# Nanobody variants against nitrile hydratase accessory protein

The target is the nitrile hydratase accessory protein from Gammaproteobacteria bacterium.

Target sequence: MVSTNTSISKFFRNGKEPVFAAPWEAHAFALTVKLYEQGLFSWVEWSNSLGEAIATNAEAPYYESWLEALESLVLEKGVIEAQELMLGIASLKSNH

Starting design, a nanobody numbered sequentially from its first residue: QVQLVESGGGLVQAGGSLRLSCTASGRTSGIFYTAWFRQAPGKEREFLATVFVISGRTYYMDSVKGRFTISRDKGKNTVYLQMDSLKPEDTAVYYCTALSLGDGITDYWGQGTQVTVSS

Backbone model:
């Protein structure tokens, strides 16, 4: 079940609405929220992944760490869920 | 705004090897990952492997793990699928795909390349 309006605020940095320096940052944020809303990972899983990516390279720009966190989480979801994720992402923009 | 062209398909004997190439052109700076899929006649499209642009990390489905290797040529916008120990059930059209974040969230697909593995 998709929540209509409250999921996005969970992803705000320190509770503040994000400011994007480039379109790809906004698209990375949107993709992450969309995958969460589809149930592909929990908020706790996301939060842990992001925290680890930031801790690993504290000097990296925030949205580079964000993308590394998303990559790690997609990879850690395993064979069945990763396959479903890649097929689901591929189908979001195109008809069969 | 991204075009993907696969090459390297063909006919090969069981136990043999092929290397597929996928060259991306256009606005490639926003690509998040590149992946390989295949589709055999009468079957659904099957995800095989992916490589992520930032980290270079890879992921493989169990059906091809150990036999197929995805890799990326740094600086050439080319991703490869090395296929070893090929089996007749690997016969399919192989597709390269890329998810771009540069112009919305857009997946791009190549035209596909046929791989036929004979017994």
């Amino acid at each position: 079940m998709v929540s209509t309006n409250t999921s996005i605020s969970k992803f705000f940095r320190n509770g503040k609405e994000p400011v994007f320096a480039a379109p790809w940052e906004a698209h990375a944020f949107a993709l992450t929220v969309k995958l969460y809303e589809q149930g592909l990972f929990s908020w706790v899983e996301w939060s842990n992944s992001l925290g680890e990516a930031i801790a690993t390279n504290a000097e990296a720009p925030y949205y580079e760490s964000w993308l590394e966190a998303l990559e790690s989480l997609v990879l850690e979801k395993g064979v069945i869920e990763a396959q479903e994720l890649m097929l689901g992402i591929a189908s979001l923009k195109s008809n069969h | 705004q991204v075009q993907l062209v696969e090459s390297g398909g063909g006919l090969v004997q069981a136990g043999g090897s092929l290397r597929l190439s996928c060259t991306a052109s256009g606005r490639t700076s926003g690509i998040f990952y590149t992946a390989w899929f295949r589709q055999a006649p009468g079957k659904e499209r099957e995800f095989l492997a992916t490589v992520f642009v930032i980290s270079g990390r890879t992921y493989y489905m169990d059906s091809v793990k150990g036999r197929f290797t995805i890799s990326r040529d740094k600086g050439k916008n080319t991703v490869y699928l090395q296929m070893d120990s090929l089996k007749p059930e690997d016969t399919a059209v192989y597709y390269c795909t890329a998810l771009s974040l540069g112009d919305g969230i857009t997946d791009y697909w190549g035209q596909g390349t046929q791989v036929t593995v004979s017994s």

All structures here, and the direction of every change in binding, are computed predictions that no measurement has confirmed.

## CDR1 at position 33

The first variant carries the mutation Y33V. In the starting design, the binder's Y33 lies in CDR1 and rests its ring against M86 and I89, two hydrophobic residues on a target helix. Valine keeps a hydrophobic side chain but gives up the ring and much of the reach.

The variant is expected to bind about as well as the starting design, which remains the running best. V33 has no lasting contact with the target. Elsewhere, the binder's R57 loses its salt bridge with the target's E71, while the backbone of S55 gains an H-bond to that same glutamate. Valine is probably too short to reach the helix, but the contacts do not explain why losing them costs so little.

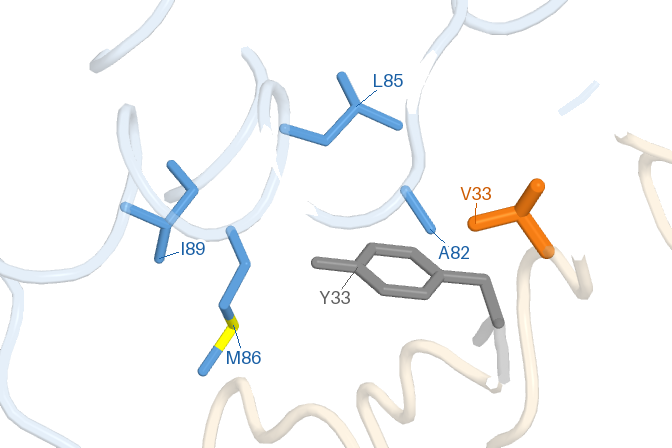
Close-up of Y33V with target residues A82, L85, M86 and I89; the old side chain is gray, the new one orange and the target's residues blue. Each close-up shows one of several predicted models, with close polar atoms joined by dashes; the text counts only contacts that most of the models share.

## CDR3 from position 99 to position 107

The next variant has the mutation L99N. L99 sits in CDR3, where its side chain lies against the target's I89. Asparagine is similar in size but polar, with an amide in place of the hydrophobic end.

This variant is expected to be a much stronger binder, and it becomes the running best. N99 itself does little, only grazing A90. The whole binder moves slightly: Y33 now meets Q83, F47 meets V79 instead of M86, and the backbone of L4 forms an H-bond to N95. The gain may come from this resettling, since the new side chain's own contacts do not account for it.

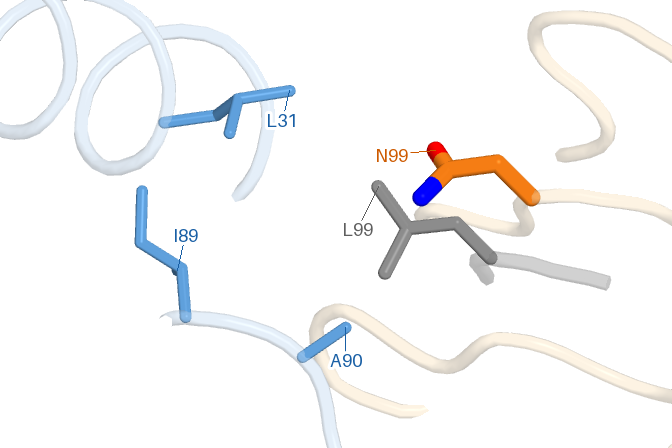
Close-up of L99N with target residues L31, I89 and A90.

I105N changes another CDR3 residue. In the running best, I105 nestles among L31, I89 and A90 on the target, and its backbone pairs with that of S91 at the start of a target strand. The mutation puts a polar amide where a branched hydrocarbon side chain was.

The variant is predicted to impair binding severely, so the running best is unchanged. The model does not settle on a placement for this binder, which leaves no new contacts to interpret. A likely reason is that asparagine's polar group is poorly suited to such hydrophobic surroundings.

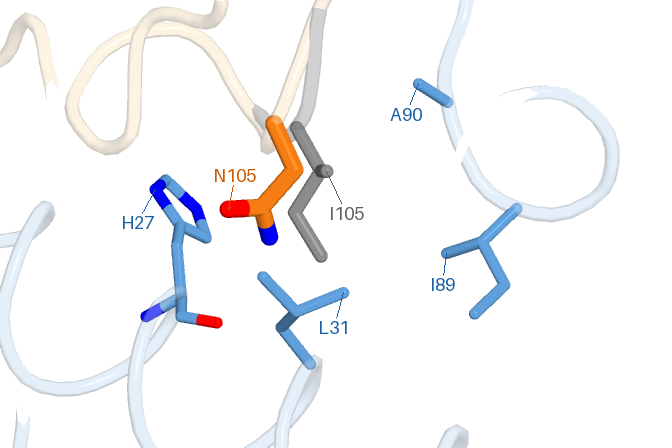
Close-up of I105N, with the variant laid onto the earlier design's pose, and target residues H27, L31, I89 and A90.

The mutation D107Y comes next. D107 pairs through its backbone with S91 and K93 on the target's strand, while its charged side chain has no listed contact of its own. Tyrosine brings a large aromatic ring and removes the negative charge.

The variant is predicted to improve binding and becomes the running best. Y107 keeps both backbone pairings and adds its ring against L87 and L92. Nearby, I105 also reaches H27, and the side chain of Q111 forms an H-bond to the backbone of N95. A large, mostly hydrophobic side chain probably suits the two leucines better than an acid does.

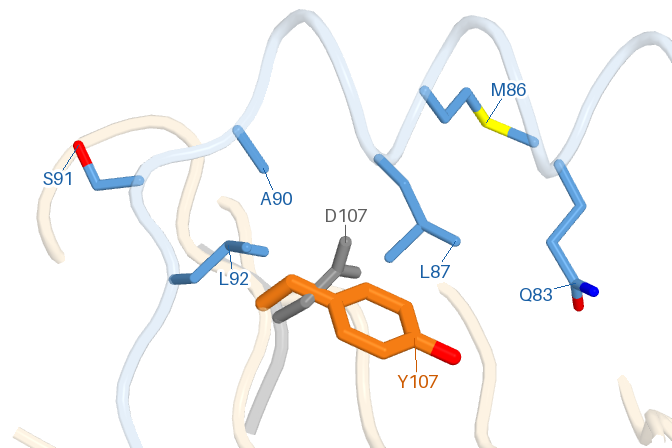
Close-up of D107Y with target residues Q83, M86, L87, A90, S91 and L92.

I105F returns to the residue that now touches H27, A30, L31, I89 and A90 and still pairs with the backbone of S91. Phenylalanine is hydrophobic like isoleucine, but longer and aromatic.

This mutation is expected to give a much weaker binder, and the running best stays in place. The binder takes up a different placement, in which F105 lies against L35 and L40 and none of the original contacts at this position remain. The extra bulk of the ring is a plausible cause: hydrophobic character alone may not be enough where the space suits isoleucine.

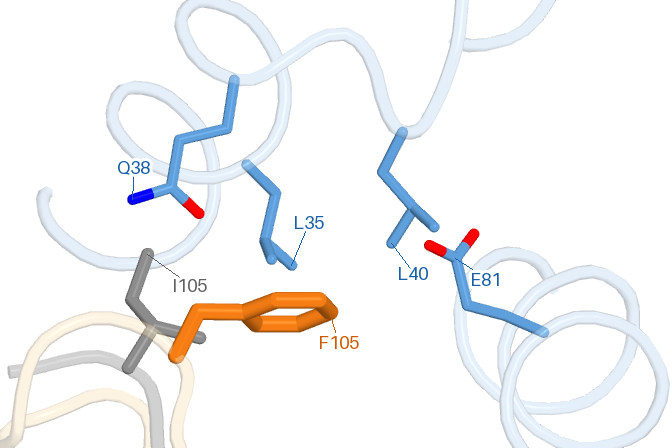
Close-up of I105F, with the old binder laid onto the new pose, and target residues L35, Q38, L40 and E81.

The mutation D103Q exchanges an acid for a neutral amide that is slightly longer. D103 lies at the margin of CDR3's contact area, with only a passing touch on the target's H27.

Binding is predicted to be essentially unchanged, and the running best keeps D103. Q103 brushes H27 much as the aspartate did. The contact between I105 and H27 is lost, as is the H-bond from Q111 to the backbone of N95. With so little contact before or after, the charge at position 103 probably matters little.

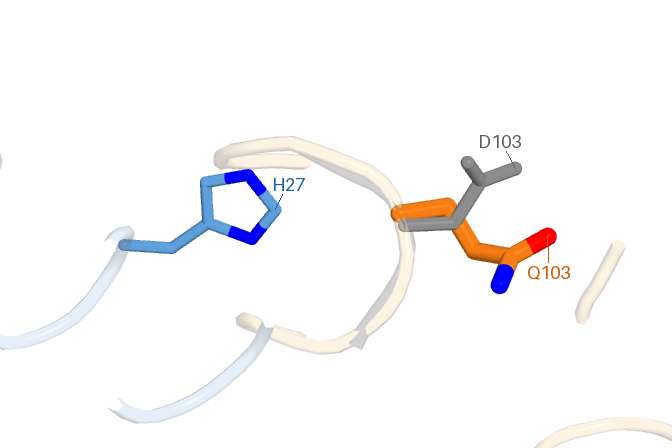
Close-up of D103Q with target residue H27.

## CDR2 and CDR3 at positions 53 and 99

Two mutations arrive together in the next variant, V53G and N99Y. V53, in CDR2, comes only lightly near the target's E71. N99, in CDR3, has similarly slight contact with L31 and M86. One mutation removes a side chain, and the other installs a large aromatic one with a hydroxyl group.

The pair is predicted to improve binding, and both mutations are carried forward in the new running best. The backbone of G53 forms an H-bond to E71. The side chain of Y99 forms one to the backbone of M86 and lies against M86 and A90. I54 gains contact with E68 and E71, while F32 loses L31 and F47 loses V79. Tyrosine's ring and hydroxyl offer more to hold on to than asparagine does, but this variant cannot divide the gain between the two positions.

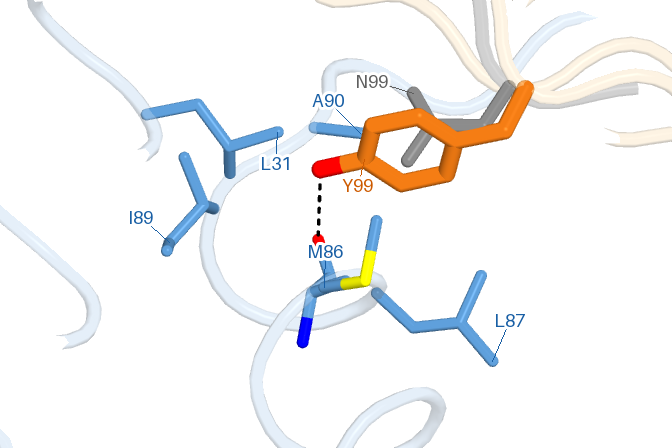
Close-up of N99Y with target residues L31, M86, L87, I89 and A90.

## CDR1 at position 32, CDR2 at positions 57 and 59

F32T tests a CDR1 residue whose ring is in contact with L67, L70, E71 and M86, bridging two target helices. Threonine is much smaller and carries a hydroxyl group.

The variant is expected to be a far weaker binder, and the running best is retained. No dependable placement emerges from the model, so the fate of each contact is unknown. Threonine is probably too small and too polar to replace the ring among these largely hydrophobic residues.

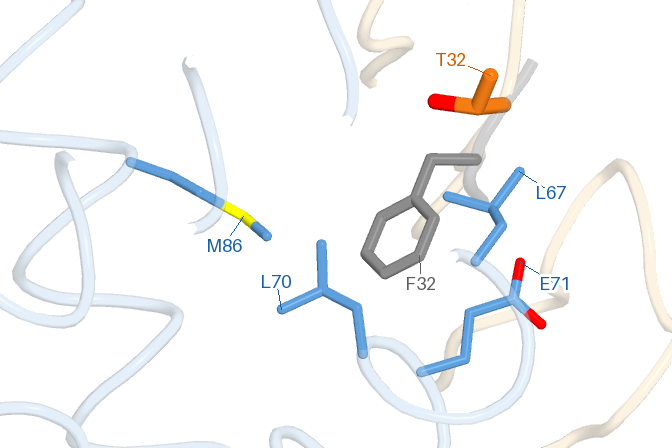
Close-up of F32T with target residues L67, L70, E71 and M86.

The next variant joins R57S to Y59L, both in CDR2. The side chain of R57 forms a salt bridge with E71 and H-bonds to S72 and to the backbone of E68, and it also lies along S72 and L75. Y59 rests against V79 and I80. Serine is short and uncharged; leucine is hydrophobic but has no ring.

Together, the mutations are predicted to impair binding, a plain loss rather than a large one, and neither is kept. S57 has only slight contact with L75, while L59 still finds hydrophobic partners in L75 and V79. Losing the positive charge opposite E71 is a plausible cause, although the two mutations are not separated.

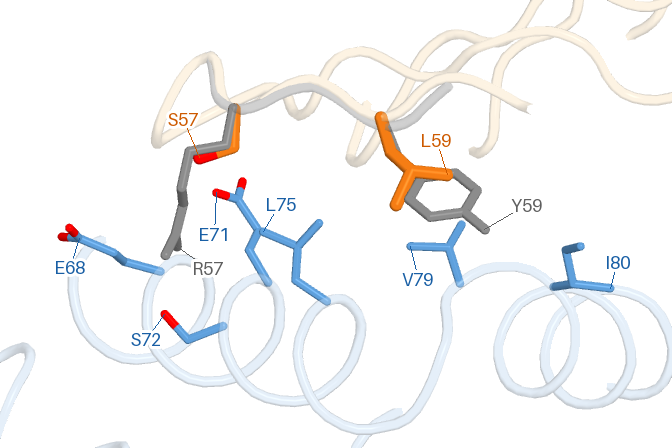
Close-up of R57S and Y59L with target residues E68, E71, S72, L75, V79 and I80.

## CDR3 from position 99 to position 102

G102A adds a single methyl group to CDR3. G102 sits close to P23, W24 and H27 on the target but makes only faint contact with them.

The variant is expected to bind about equally well, and the running best keeps its glycine. A102 has the same faint contacts with the same three residues. So small a group probably adds too little surface to matter here.

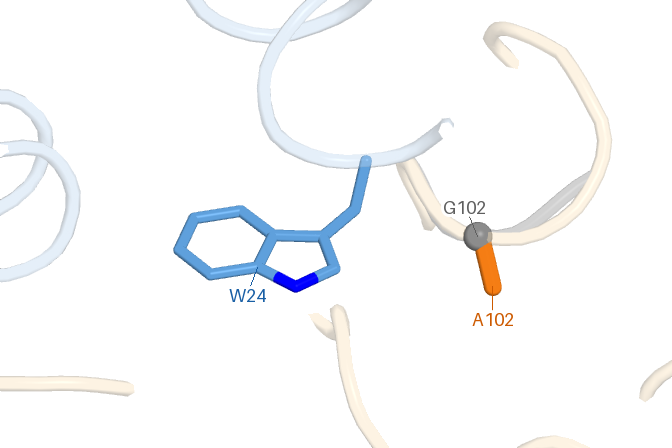
Close-up of G102A with target residue W24.

Y99K replaces the tyrosine that lies on M86 and A90 and whose side chain H-bonds to the backbone of M86. Lysine is long and flexible, with a positive charge at its end and no ring.

This is predicted to impair binding by a wide margin, and Y99 stays in the running best. The binder lands in a different place on the target, and K99 makes no lasting contact there. A charged side chain is likely to be a poor match for the hydrophobic surface around M86 and A90.

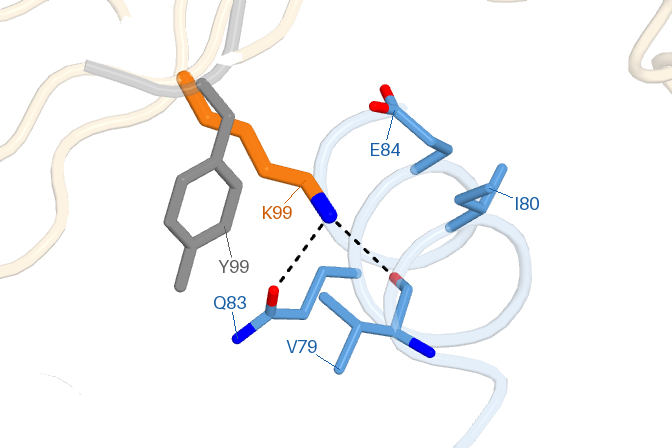
Close-up of Y99K, with the old binder laid onto the new pose, and target residues V79, I80, Q83 and E84.

The same tyrosine changes again in a variant with two mutations, Y99L and S100G. Y99 has the contacts just described, whereas its neighbor S100 has no lasting contact with the target. Leucine is hydrophobic but cannot form tyrosine's side-chain H-bond.

The variant is expected to be neither stronger nor weaker to any clear degree, so the running best does not change. L99 still lies against M86, though its contact with A90 and the H-bond are gone; G100 is as uninvolved as the serine was. F32 gains V74, and I105 gains A30. Keeping a hydrophobic side chain on M86 may preserve much of what matters, although the mutations are tested only as a pair.

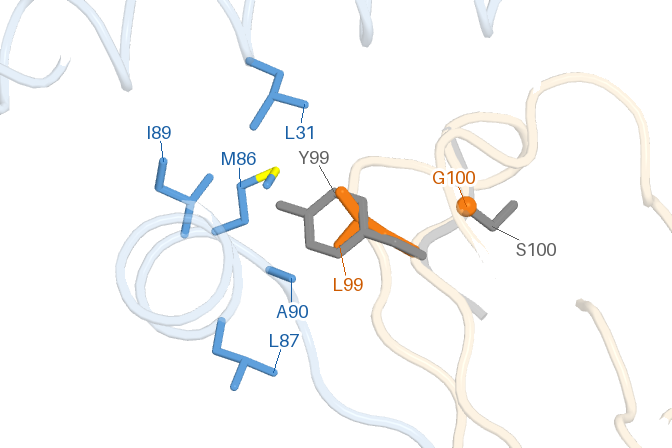
Close-up of Y99L and S100G with target residues L31, M86, L87, I89 and A90.

## CDR1 with CDR3 at positions 32, 101 and 107

Here F32Y is combined with Y107A. F32 contacts L67, L70, E71 and M86; Y107 covers L87 and L92 and pairs through its backbone with S91 and K93. One mutation adds a hydroxyl group to a ring, and the other cuts a large side chain down to a methyl group.

The pair is expected to be a much weaker binder, and the running best carries neither mutation. The binder shifts, taking Y32 to L31, L35 and V74, while A107 has no lasting contact. T50 loses its H-bond to Q83, and Y33 leaves Q83 for V74. Alanine is probably too small to cover the two leucines, but the share of the loss due to F32Y remains unknown.

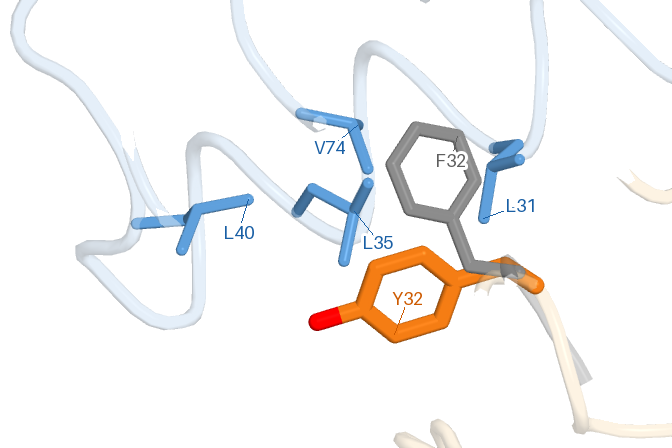
Close-up of F32Y, with the old binder laid onto the new pose, and target residues L31, L35, L40 and V74.

Another double variant has F32T and L101V. F32 holds the same position as before, and L101 in CDR3 lies against W24, H27, A28 and L67, with its backbone H-bonded to H27. Valine is a shorter hydrophobic residue.

A large loss of binding is predicted, leaving the running best as it was. The model gives no trustworthy placement, hence no contacts for either new residue. F32T alone is already predicted to be this harmful, so loss of the ring may suffice, and nothing can be concluded about L101V.

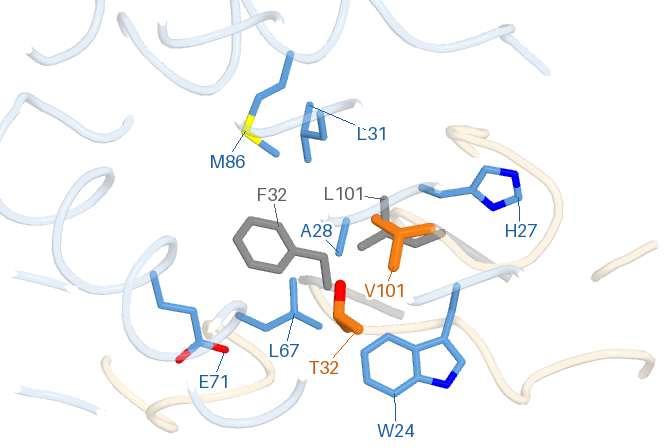
Close-up of L101V and F32T, with the variant laid onto the earlier design's pose, and target residues W24, H27, A28, L31, L67, E71 and M86.

F32D puts a small, negatively charged side chain where the phenylalanine meets L67, L70, E71 and M86.

The variant is predicted to impair binding heavily, and F32 is kept. Once more the binder has no reliable modelled position. An acid is likely to be unwelcome both among hydrophobic side chains and beside the target's own negative E71.

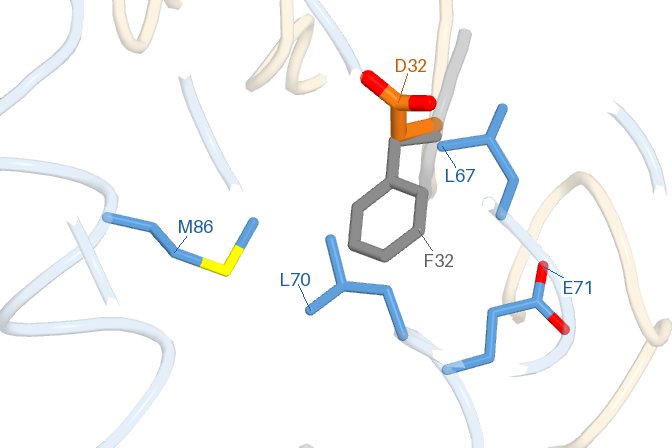
Close-up of F32D, with the variant laid onto the earlier design's pose, and target residues L67, L70, E71 and M86.

## CDR2 at positions 54 and 59

The mutations I54T and Y59F are made together. I54 touches E64, L67, E68 and E71, and its backbone forms an H-bond to E71. Y59 lies against V79 and I80. Threonine is smaller and more polar than isoleucine, while phenylalanine keeps the ring of tyrosine without its hydroxyl.

The result is expected to be a far weaker binder, and the running best retains both original residues. The binder moves, so that T54 meets A60 and E64, H-bonds to E68 and pairs through its backbone with the target's N57. F59 now rests on L75, and F32 loses L67, L70 and E71. Threonine may lack the hydrophobic bulk to hold the loop at L67, but the variant does not show which mutation does the damage.

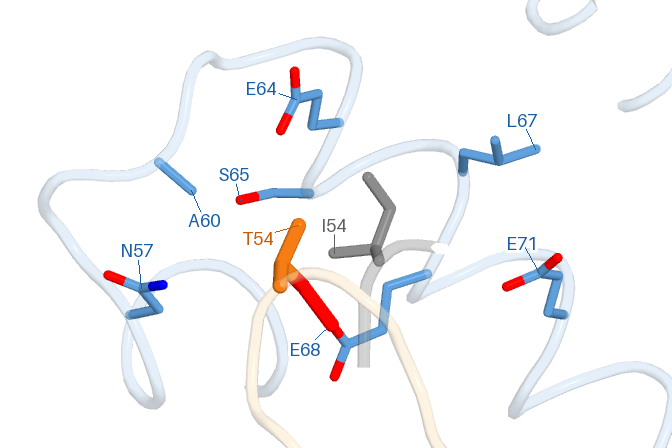
Close-up of I54T with target residues N57, A60, E64, S65, L67, E68 and E71.

## CDR3 and CDR1 at positions 107, 108 and 32

Y107L replaces the tyrosine that covers L87 and L92 and pairs through its backbone with S91 and K93. Leucine is also hydrophobic, but smaller and without a ring.

Predicted binding is about the same, and the running best keeps Y107. L107 only skims L87, A90 and S91, and the steady backbone pairings are no longer seen. F47 gains V79. Leucine's hydrophobic character may be adequate here, though the thinner contacts would not by themselves suggest an even result.

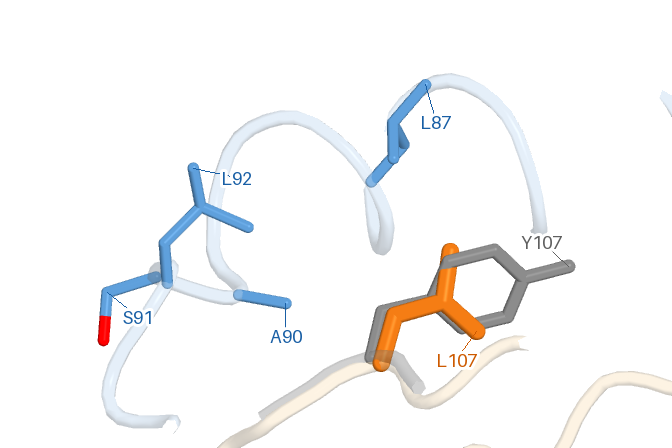
Close-up of Y107L with target residues L87, A90, S91 and L92.

In F32N, the CDR1 ring in contact with L67, L70, E71 and M86 gives way to a small, neutral amide.

The variant is expected to be a much weaker binder, so F32 remains in the running best. Its placement cannot be modelled with confidence. Like threonine and aspartate, asparagine is smaller and more polar than phenylalanine, which probably leaves the hydrophobic contacts unfilled.

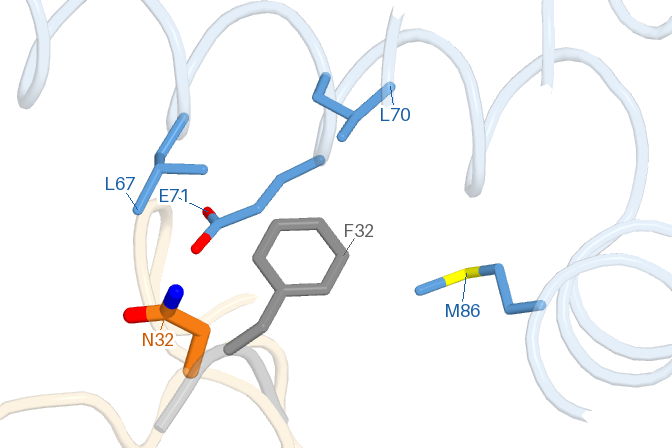
Close-up of F32N, with the variant laid onto the earlier design's pose, and target residues L67, L70, E71 and M86.

Y107P and Y108M alter two neighbors in CDR3. Y107 has the leucine contacts and backbone pairings already described, and Y108 rests against K93. Proline has a stiff ring that restricts the backbone; methionine is flexible and hydrophobic.

Together they are predicted to impair binding greatly, and neither is adopted. P107 still touches L87 but loses L92 and the backbone pairings, while M108 has no lasting contact. Farther away, R57 loses its salt bridge with E71 and its H-bond to the backbone of E68. Proline's stiffness may disturb the loop, but the effect of Y108M cannot be separated from it.

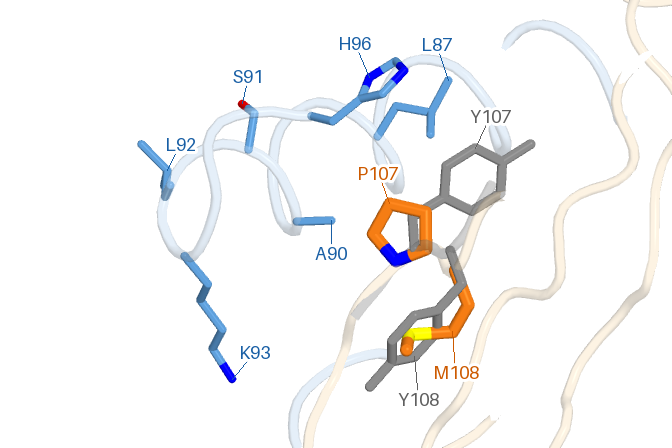
Close-up of Y107P and Y108M with target residues L87, A90, S91, L92, K93 and H96.

## The overall best design

The overall best is the variant that introduced V53G and N99Y on top of D107Y. Compared with the starting design, it carries V53G, L99Y and D107Y, and it is expected to be a much stronger binder.

Final design: QVQLVESGGGLVQAGGSLRLSCTASGRTSGIFYTAWFRQAPGKEREFLATVFGISGRTYYMDSVKGRFTISRDKGKNTVYLQMDSLKPEDTAVYYCTAYSLGDGITYYWGQGTQVTVSS

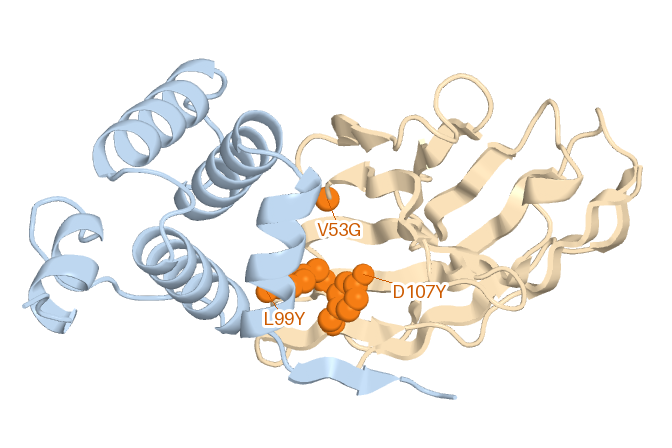
The whole final complex, with the target pale blue, the binder pale orange and the side chains that differ from the start shown as orange spheres.

## What this target wants from a binder

The predictions favor a large hydrophobic ring at position 32, set among the target's L67, L70, E71 and M86. Threonine, aspartate and asparagine are each predicted to be very costly there; tyrosine is tried only alongside Y107A, so its own effect is open.

At position 105, they favor isoleucine beside L31, I89 and A90. Both polar asparagine and bulkier phenylalanine are predicted to do badly, which suggests that size and polarity both count.

At position 107, tyrosine is preferred to aspartate, and leucine is expected to serve about as well. Alanine and proline appear only in poor pairs, so caution is wise with both. At position 99, tyrosine suits the surface around M86 and A90, and lysine is best avoided. Leucine looks acceptable there alongside S100G, yet in the starting design asparagine is predicted to be much better than leucine, so this preference depends on the rest of the binder.

In CDR2, the predictions favor keeping R57 opposite E71, I54 near L67 and Y59 near V79 and I80, although the evidence comes from paired mutations. G53 belongs to the best design, but its separate contribution is unknown. Positions 102 and 103 appear tolerant of the small changes tried, and Y33V is predicted to be neutral in the starting design.